The target is a DUF35 domain-containing protein from Nitrosocosmicus.

Target sequence: MSLFDLILQNASYGKLVTSFCVNCNKYMWPPNYICNCCNSKTSLRKIKRVGILLEKTQSNILGREGTFGIGEFGGIRLIGTIKEDVRIGEVIRIHEIGIKNGRLDIKFTILSS

Starting nanobody, numbered sequentially along the chain: EVQLVESGGGQVETGGSLRLSCQASGSLSSITFMAWFRQRPGKEREFVATIRMSDNFITYGSSVKGRFTISRDNAKSTVYLQMNSLKPEDTAVYYCYADGYIDDSWGQGTQVTVSS

Predicted complex (target, then binder):
Amino acid sequence: MSLFDLILQNASYGKLVTSFCVNCNKYMWPPNYICNCCNSKTSLRKIKRVGILLEKTQSNILGREGTFGIGEFGGIRLIGTIKEDVRIGEVIRIHEIGIKNGRLDIKFTILSS
Amino acid sequence: EVQLVESGGGQVETGGSLRLSCQASGSLSSITFMAWFRQRPGKEREFVATIRMSDNFITYGSSVKGRFTISRDNAKSTVYLQMNSLKPEDTAVYYCYADGYIDDSWGQGTQVTVSS
């Protein structure tokens, strides 16, 4: 079972994890058993759920939910869906984590309260 | 743990100005961005402005763009919110937020009241 398969398995239960290096105090994406800075072993850790919207694009495949964004969370970049009216640079959070069509399905929302 | 201390809130007439300050202290390992939020009476907390620490990329909420300015002082670990052309609808508790790689922190908030 690959490291990605473990991540997808956790995502099917609503849990998003990735490689974390305790020595460098950082998450890694894509995941790796070895830290790319210090070569120490990594462990799986839940991704930080608050971040910032970096990029946004429209897609007609999912209608209104077809707006996709790149968010940065704890120094890593993730792709998720987001409401069309959320602006680049806004503070966002990971609202839902799951699997759709065999791939990660992450939904972002604004950080309101 | 990072501690955030806001100051500069108060009462001001419509059209007036206030400057909020947020000083960060403590051990937040590396701050990635800082932000201002506000909670207007009877509403959910809403985004006001962000500043990304790596490159000073700044974003404003649509209701404050052109009137509010976020800035920072690297030497003092302080972020400011200059609020000009204030309106009664800007009345809210304003919160400072700091986001790091593994942790985050909120201030206690400072009240801003804009009278007619």

All structures and binding outcomes here are computational estimates, and none has been measured.

## Variant 1: positions 99 and 102

Giving the binder asparagine in place of Asp99 and valine in place of Ile102, both in CDR3, is predicted to make binding much tighter. Position 99 trades a salt bridge with the target's Lys48 for a hydrogen bond to the backbone of Val50, plausibly because an amide can donate where a carboxylate cannot. Val102 keeps isoleucine's contacts with the target's Phe20 and Asn25. Neither change is tested alone, and both enter the incumbent, the best design so far.

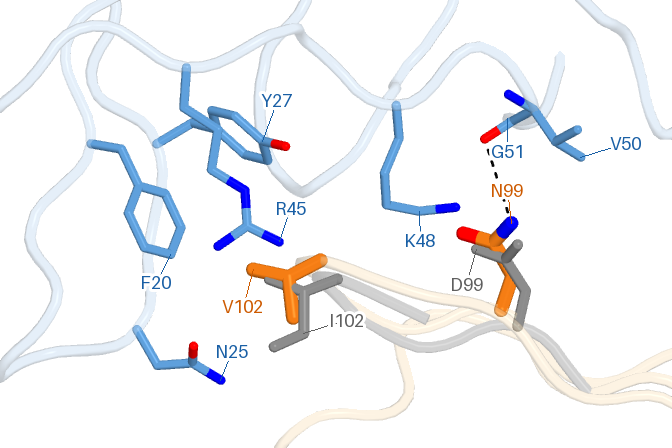
Asn99 and Val102 near the target's Phe20, Asn25, Lys48 and Val50, with old side chains gray, new ones orange and target residues blue. In every panel, a dashed line is a polar contact in that particular model; the description keeps to bonds found in a majority of the models.

## Variant 2: positions 52 and 100

With serine in place of both Arg52 in CDR2 and Gly100 in CDR3, modelled binding is far weaker than the incumbent's. Arg52 lies against the target's Leu54, and Gly100 grazes Lys48 and Gly74. The variant has no reliable placement, so its contacts cannot show which change matters.

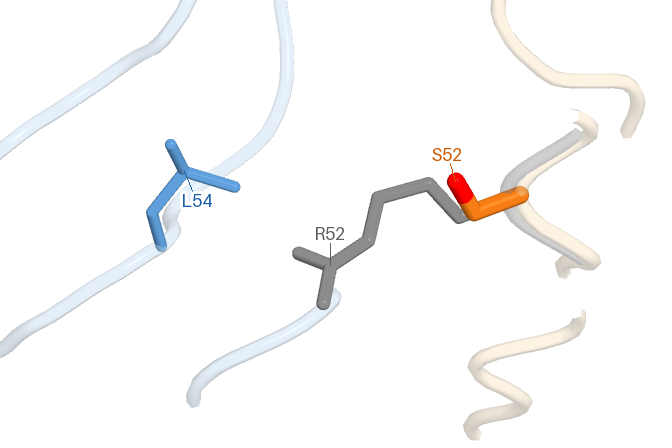
Serine in place of Arg52 beside the target's Leu54, overlaid on the incumbent's pose.

## Variant 3: positions 33 and 97

Checked in silico, isoleucine in place of Phe33 in CDR1 with methionine in place of Tyr97 in CDR3 looks like a large downgrade. Ile33 still meets the target's Gly51 and Ile52 but loses Val91, while position 97 leaves Val50 for Val91 and Leu111. The binder shifts, gaining some polar contacts but losing its hold on the target's Ile88 and Gly75. The two rings may help seat it on these hydrophobic strands.

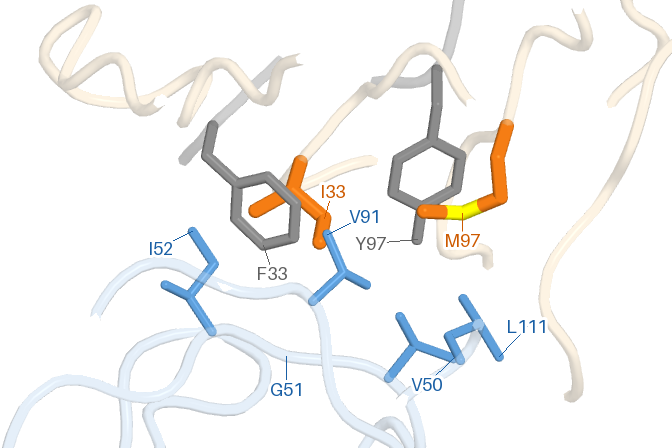
Ile33 and Met97 with the target's Val50, Gly51, Ile52, Val91 and Leu111.

## Variant 4: positions 100 and 104

Putting alanine in place of Gly100 and glutamate in place of Asp104 is expected to weaken binding sharply. Both original CDR3 residues only brush the target around Lys48, yet the variant finds no dependable pose. Glycine permits backbone angles that other residues resist, so even an added methyl could disturb the loop.

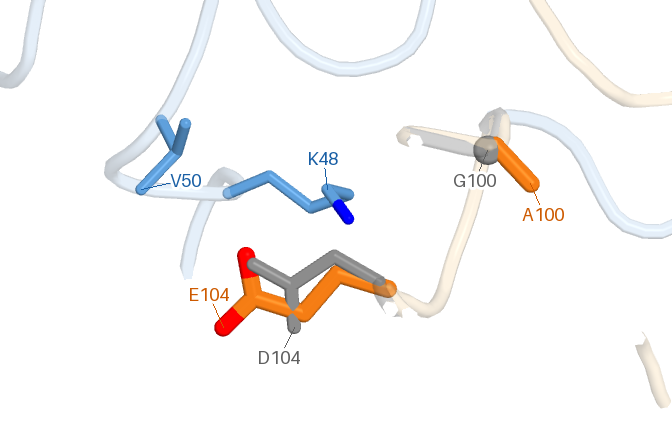
Ala100 and Glu104 with the target's Lys48 and Val50.

## Variant 5: positions 99 and 102

In the variant with phenylalanine in place of Asn99 and tyrosine in place of Val102, predicted binding falls far below the incumbent's. The pose becomes uncertain. Phenylalanine cannot make asparagine's side-chain hydrogen bond to the target's Val50 backbone, and tyrosine may be too bulky beside Phe20 and Asn25.

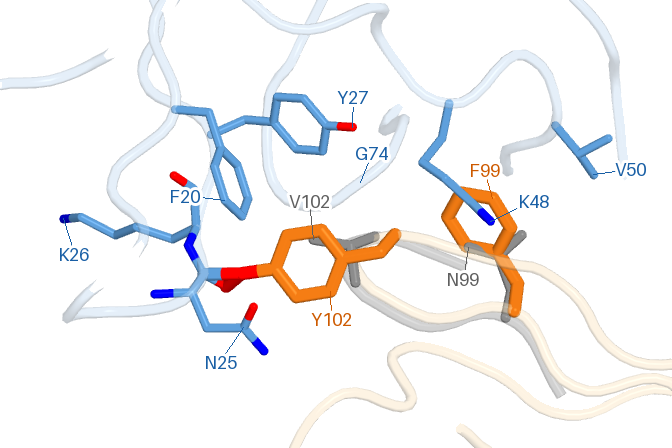
Phe99 and Tyr102 near the target's Phe20, Asn25, Lys48 and Val50.

## Variant 6: positions 35 and 100

Valine in place of Ala35 in CDR1, with tyrosine in place of Gly100, computes as a major downgrade. No trustworthy complex emerges. Ala35 sits just within reach of the target's Val91, and both changes add bulk where there may be little room.

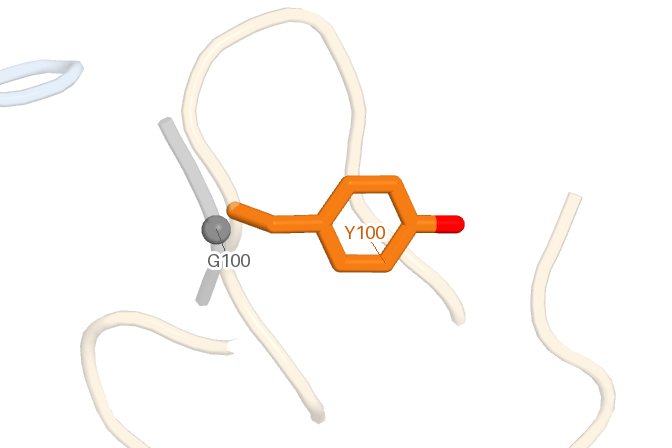
Tyrosine in place of Gly100, with no target residue near enough to draw.

## Variant 7: position 35

Introducing glutamine in place of Ala35 is predicted to make binding much weaker. This change alone is enough to unsettle the pose. A long polar side chain probably fits poorly near the target's hydrophobic Val91, or disturbs the nanobody's own packing. Light contact evidently does not make a position free to vary.

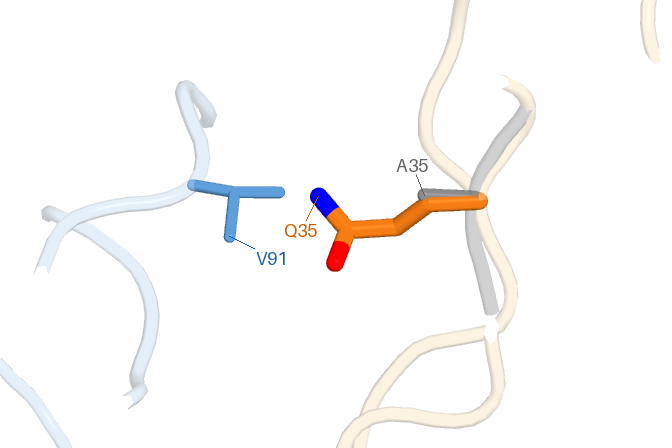
Glutamine in place of Ala35 beside the target's Val91, overlaid on the incumbent's pose.

## Variant 8: position 55

With asparagine in place of Asp55 in CDR2, modelled binding is stronger than the incumbent's. Neither residue touches the target consistently, but the binder's Arg52 gains a salt bridge with the target's Glu72, while also approaching the like-charged Arg77. The binder's Glu44 loses contact with Ser113. Removing a nearby negative charge may free Arg52 to pair with the target. Asn55 joins the incumbent.

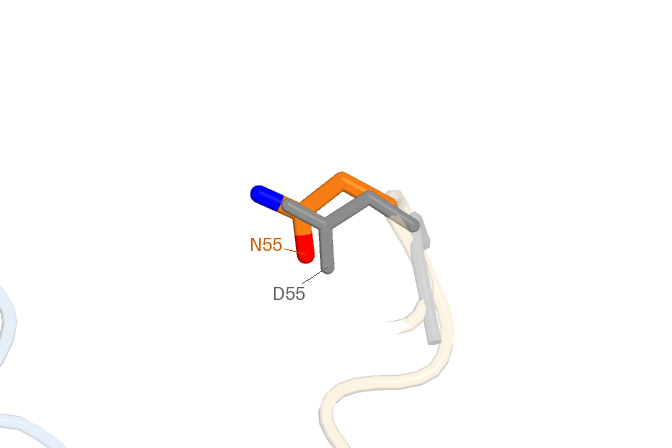
Asparagine in place of Asp55, with no target residue close enough to show.

## Variant 9: positions 52 and 101

In silico, serine in place of Arg52 with leucine in place of Tyr101 in CDR3 looks like a steep downgrade. Ser52 gives up the contacts with the target's Leu54 and Glu72. Tyr101 rests on the target's Gly74 and Gly75, whereas leucine only skims that area. Glycines leave backbone exposed, which a flat ring probably covers better than a branched chain, though either change could contribute.

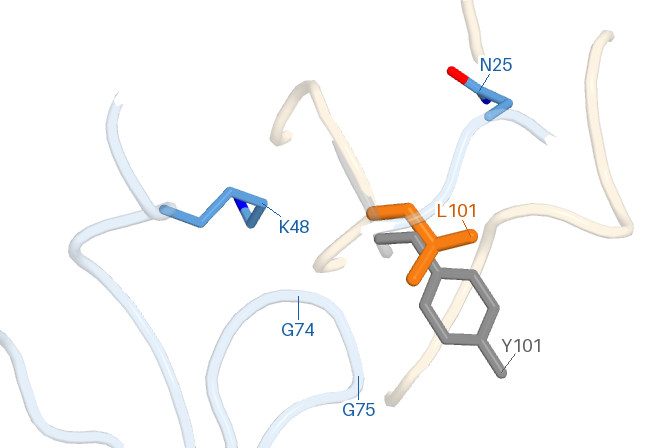
Leu101 with the target's Asn25, Lys48, Gly74 and Gly75.

## Variant 10: positions 33 and 101

Placing tryptophan in place of Phe33 and histidine in place of Tyr101 is expected to loosen binding greatly. The model cannot position this variant with confidence. A larger ring may sit badly against the target's Gly51, Ile52 and Val91, and a smaller, more polar one may cover Gly74 and Gly75 poorly.

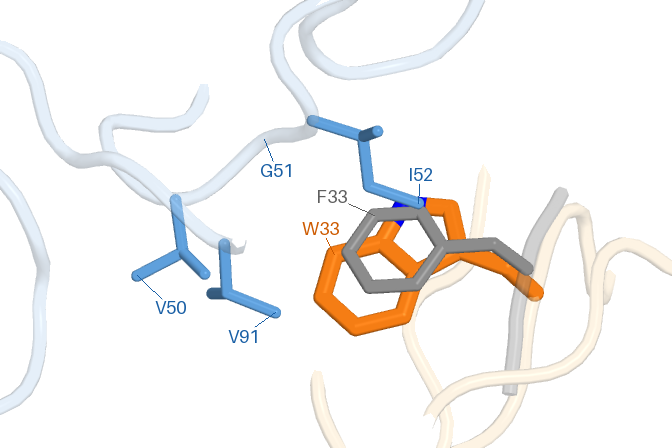
Trp33 with the target's Val50, Gly51, Ile52 and Val91.

## Variant 11: positions 52 and 59

With asparagine in place of Arg52 and serine in place of Thr59, both in CDR2, predicted binding is about as strong as the incumbent's. Ser59 preserves the hydrogen bond to the target's Ile88 backbone and the contact with Gly89. Asn52 only grazes Leu54 and loses the Glu72 salt bridge, but also escapes Arg77, so lost attraction and lost repulsion may cancel. Neither change is kept.

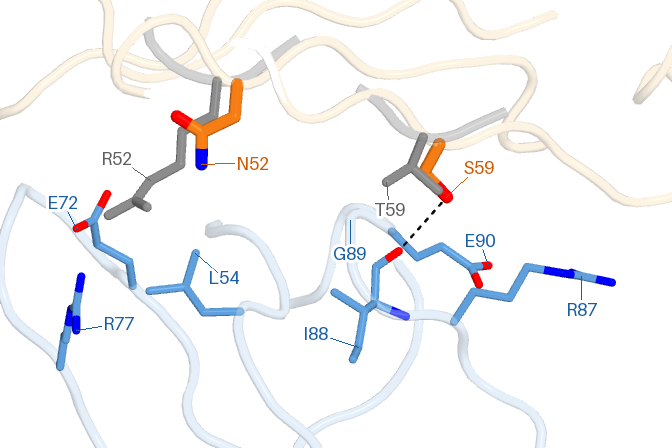
Asn52 and Ser59 with the target's Leu54, Glu72, Arg77, Ile88 and Gly89.

## Variant 12: positions 32 and 102

Lysine in place of Thr32 in CDR1, with isoleucine in place of Val102, looks like a wash in the calculations. Lys32 forms a salt bridge with the target's Glu72 as the binder's Arg52 loses its own, apparently just exchanging partners. Ile102 meets the target's Phe20 and Asn25 as valine does, hinting that Asn99 matters more in the first variant. The incumbent stands.

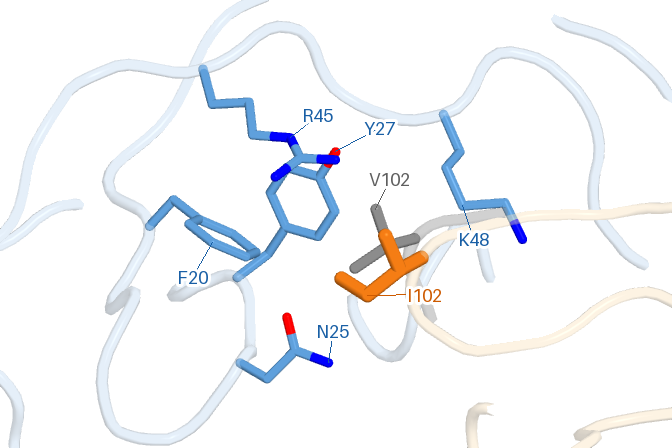
Ile102 near the target's Phe20, Asn25 and Tyr27.

## Variant 13: position 101

Using phenylalanine in place of Tyr101 is predicted to leave binding essentially unchanged. The ring stays on the target's Gly75, although contact with Gly74 lapses. The hydroxyl therefore seems dispensable. The incumbent retains tyrosine.

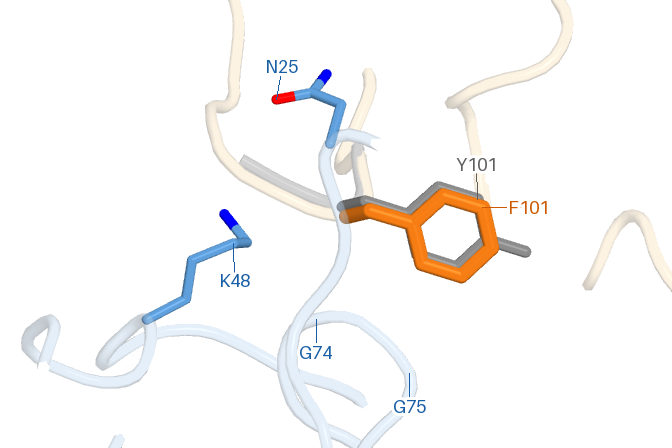
Phe101 with the target's Asn25, Lys48, Gly74 and Gly75.

## Variant 14: positions 32 and 104

In the variant with leucine in place of Thr32 and glutamate in place of Asp104, computed binding is stronger than in the incumbent. Where threonine only brushes the target's Glu72, leucine settles against Gly74, which the binder's Tyr101 relinquishes. Glu104 has only faint contact with Val50, while the binder's Asn99 gains a hydrogen bond to Lys48 and its Glu44 regains Ser113. Leucine's nonpolar contact may help, but the changes are not separated. Both are carried forward, and Glu104's acceptance here points toward Ala100 as the problem in variant 4.

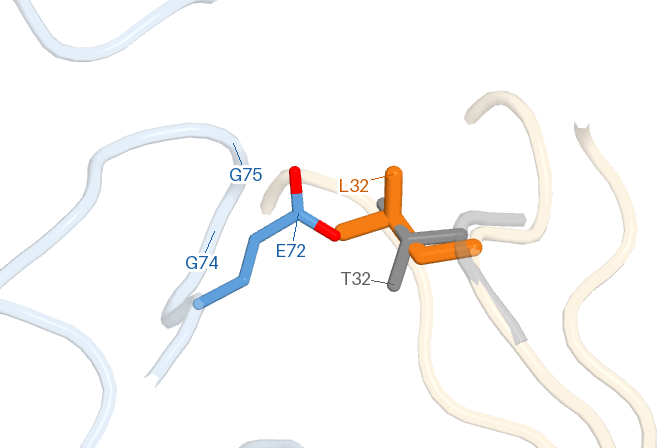
Leu32 with the target's Glu72, Gly74 and Gly75.

## Variant 15: positions 33 and 101

Modelled together, tryptophan in place of Phe33 and glutamine in place of Tyr101 look like a severe downgrade. Trp33 keeps phenylalanine's contacts and adds the target's Val50, but Gln101 leaves Gly75 and only skims nearby residues. The missing ring is a plausible cause, although tryptophan may also carry a cost that its contacts do not reveal.

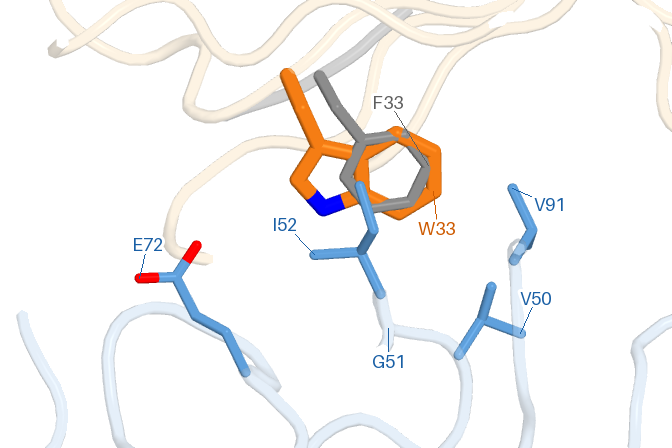
Trp33 with the target's Val50, Gly51, Ile52, Glu72 and Val91.

## Variant 16: positions 35 and 104

Introducing aspartate in place of Ala35 and threonine in place of Glu104 is expected to make binding far weaker. Both positions touch the target only lightly, yet no reliable pose results. A charge near the target's Val91 is the likelier culprit, given glutamine's effect at the same position, but Thr104 is not tested alone.

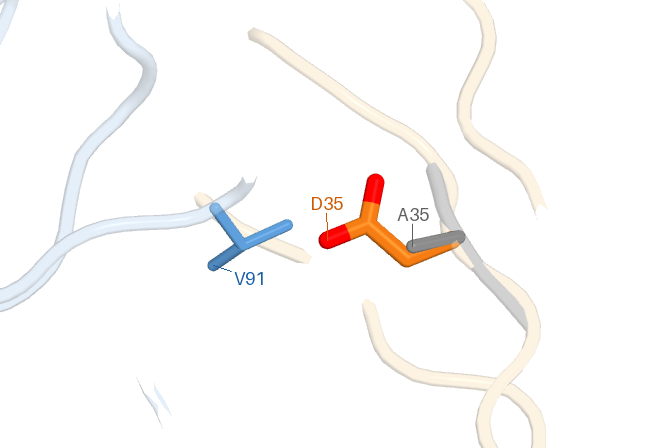
Aspartate in place of Ala35 beside the target's Val91, overlaid on the incumbent's pose.

## What the target favors

The best design is variant 14, which carries Leu32, Asn55, Asn99, Val102 and Glu104 and is predicted to bind far better than the starting nanobody.

Final sequence: EVQLVESGGGQVETGGSLRLSCQASGSLSSILFMAWFRQRPGKEREFVATIRMSNNFITYGSSVKGRFTISRDNAKSTVYLQMNSLKPEDTAVYYCYANGYVDESWGQGTQVTVSS

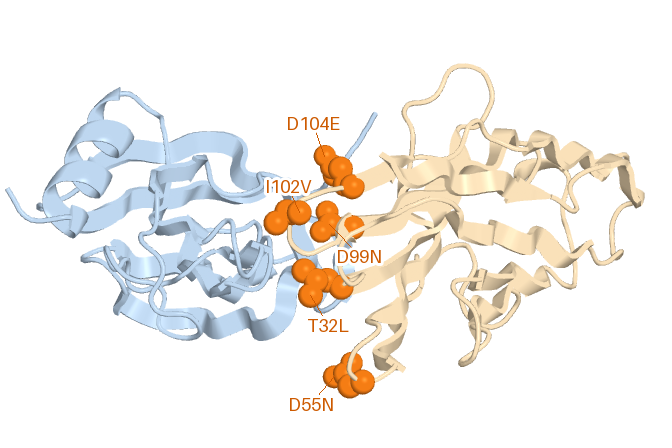
The final complex, with the target pale blue, the binder pale orange and side chains that differ from the start as orange spheres.

The predictions favor aromatic cover for the target's hydrophobic strands: the binder's Phe33 on Gly51, Ile52 and Val91, and Tyr97 on Val50. The binder's Phe37 and Trp106, never varied, extend that cover to Leu111. The target's Gly74 and Gly75 suit leucine at binder position 32 and tyrosine or phenylalanine at 101, while its Phe20 accepts valine or isoleucine at 102.

Among polar contacts, the models favor asparagine at binder position 99, bonding to the target's Lys48 and Val50 backbone, and threonine or serine at 59 for the Ile88 backbone. Neutral asparagine outperforms aspartate at binder position 55, whereas an added salt bridge to the target's Glu72 brings no assured gain.

They argue against enlarging the binder's Ala35 and, from paired changes only, against replacing Gly100, Phe33 or Tyr97, putting serine at 52, placing large rings at 99 and 102, or giving up the six-membered ring at 101.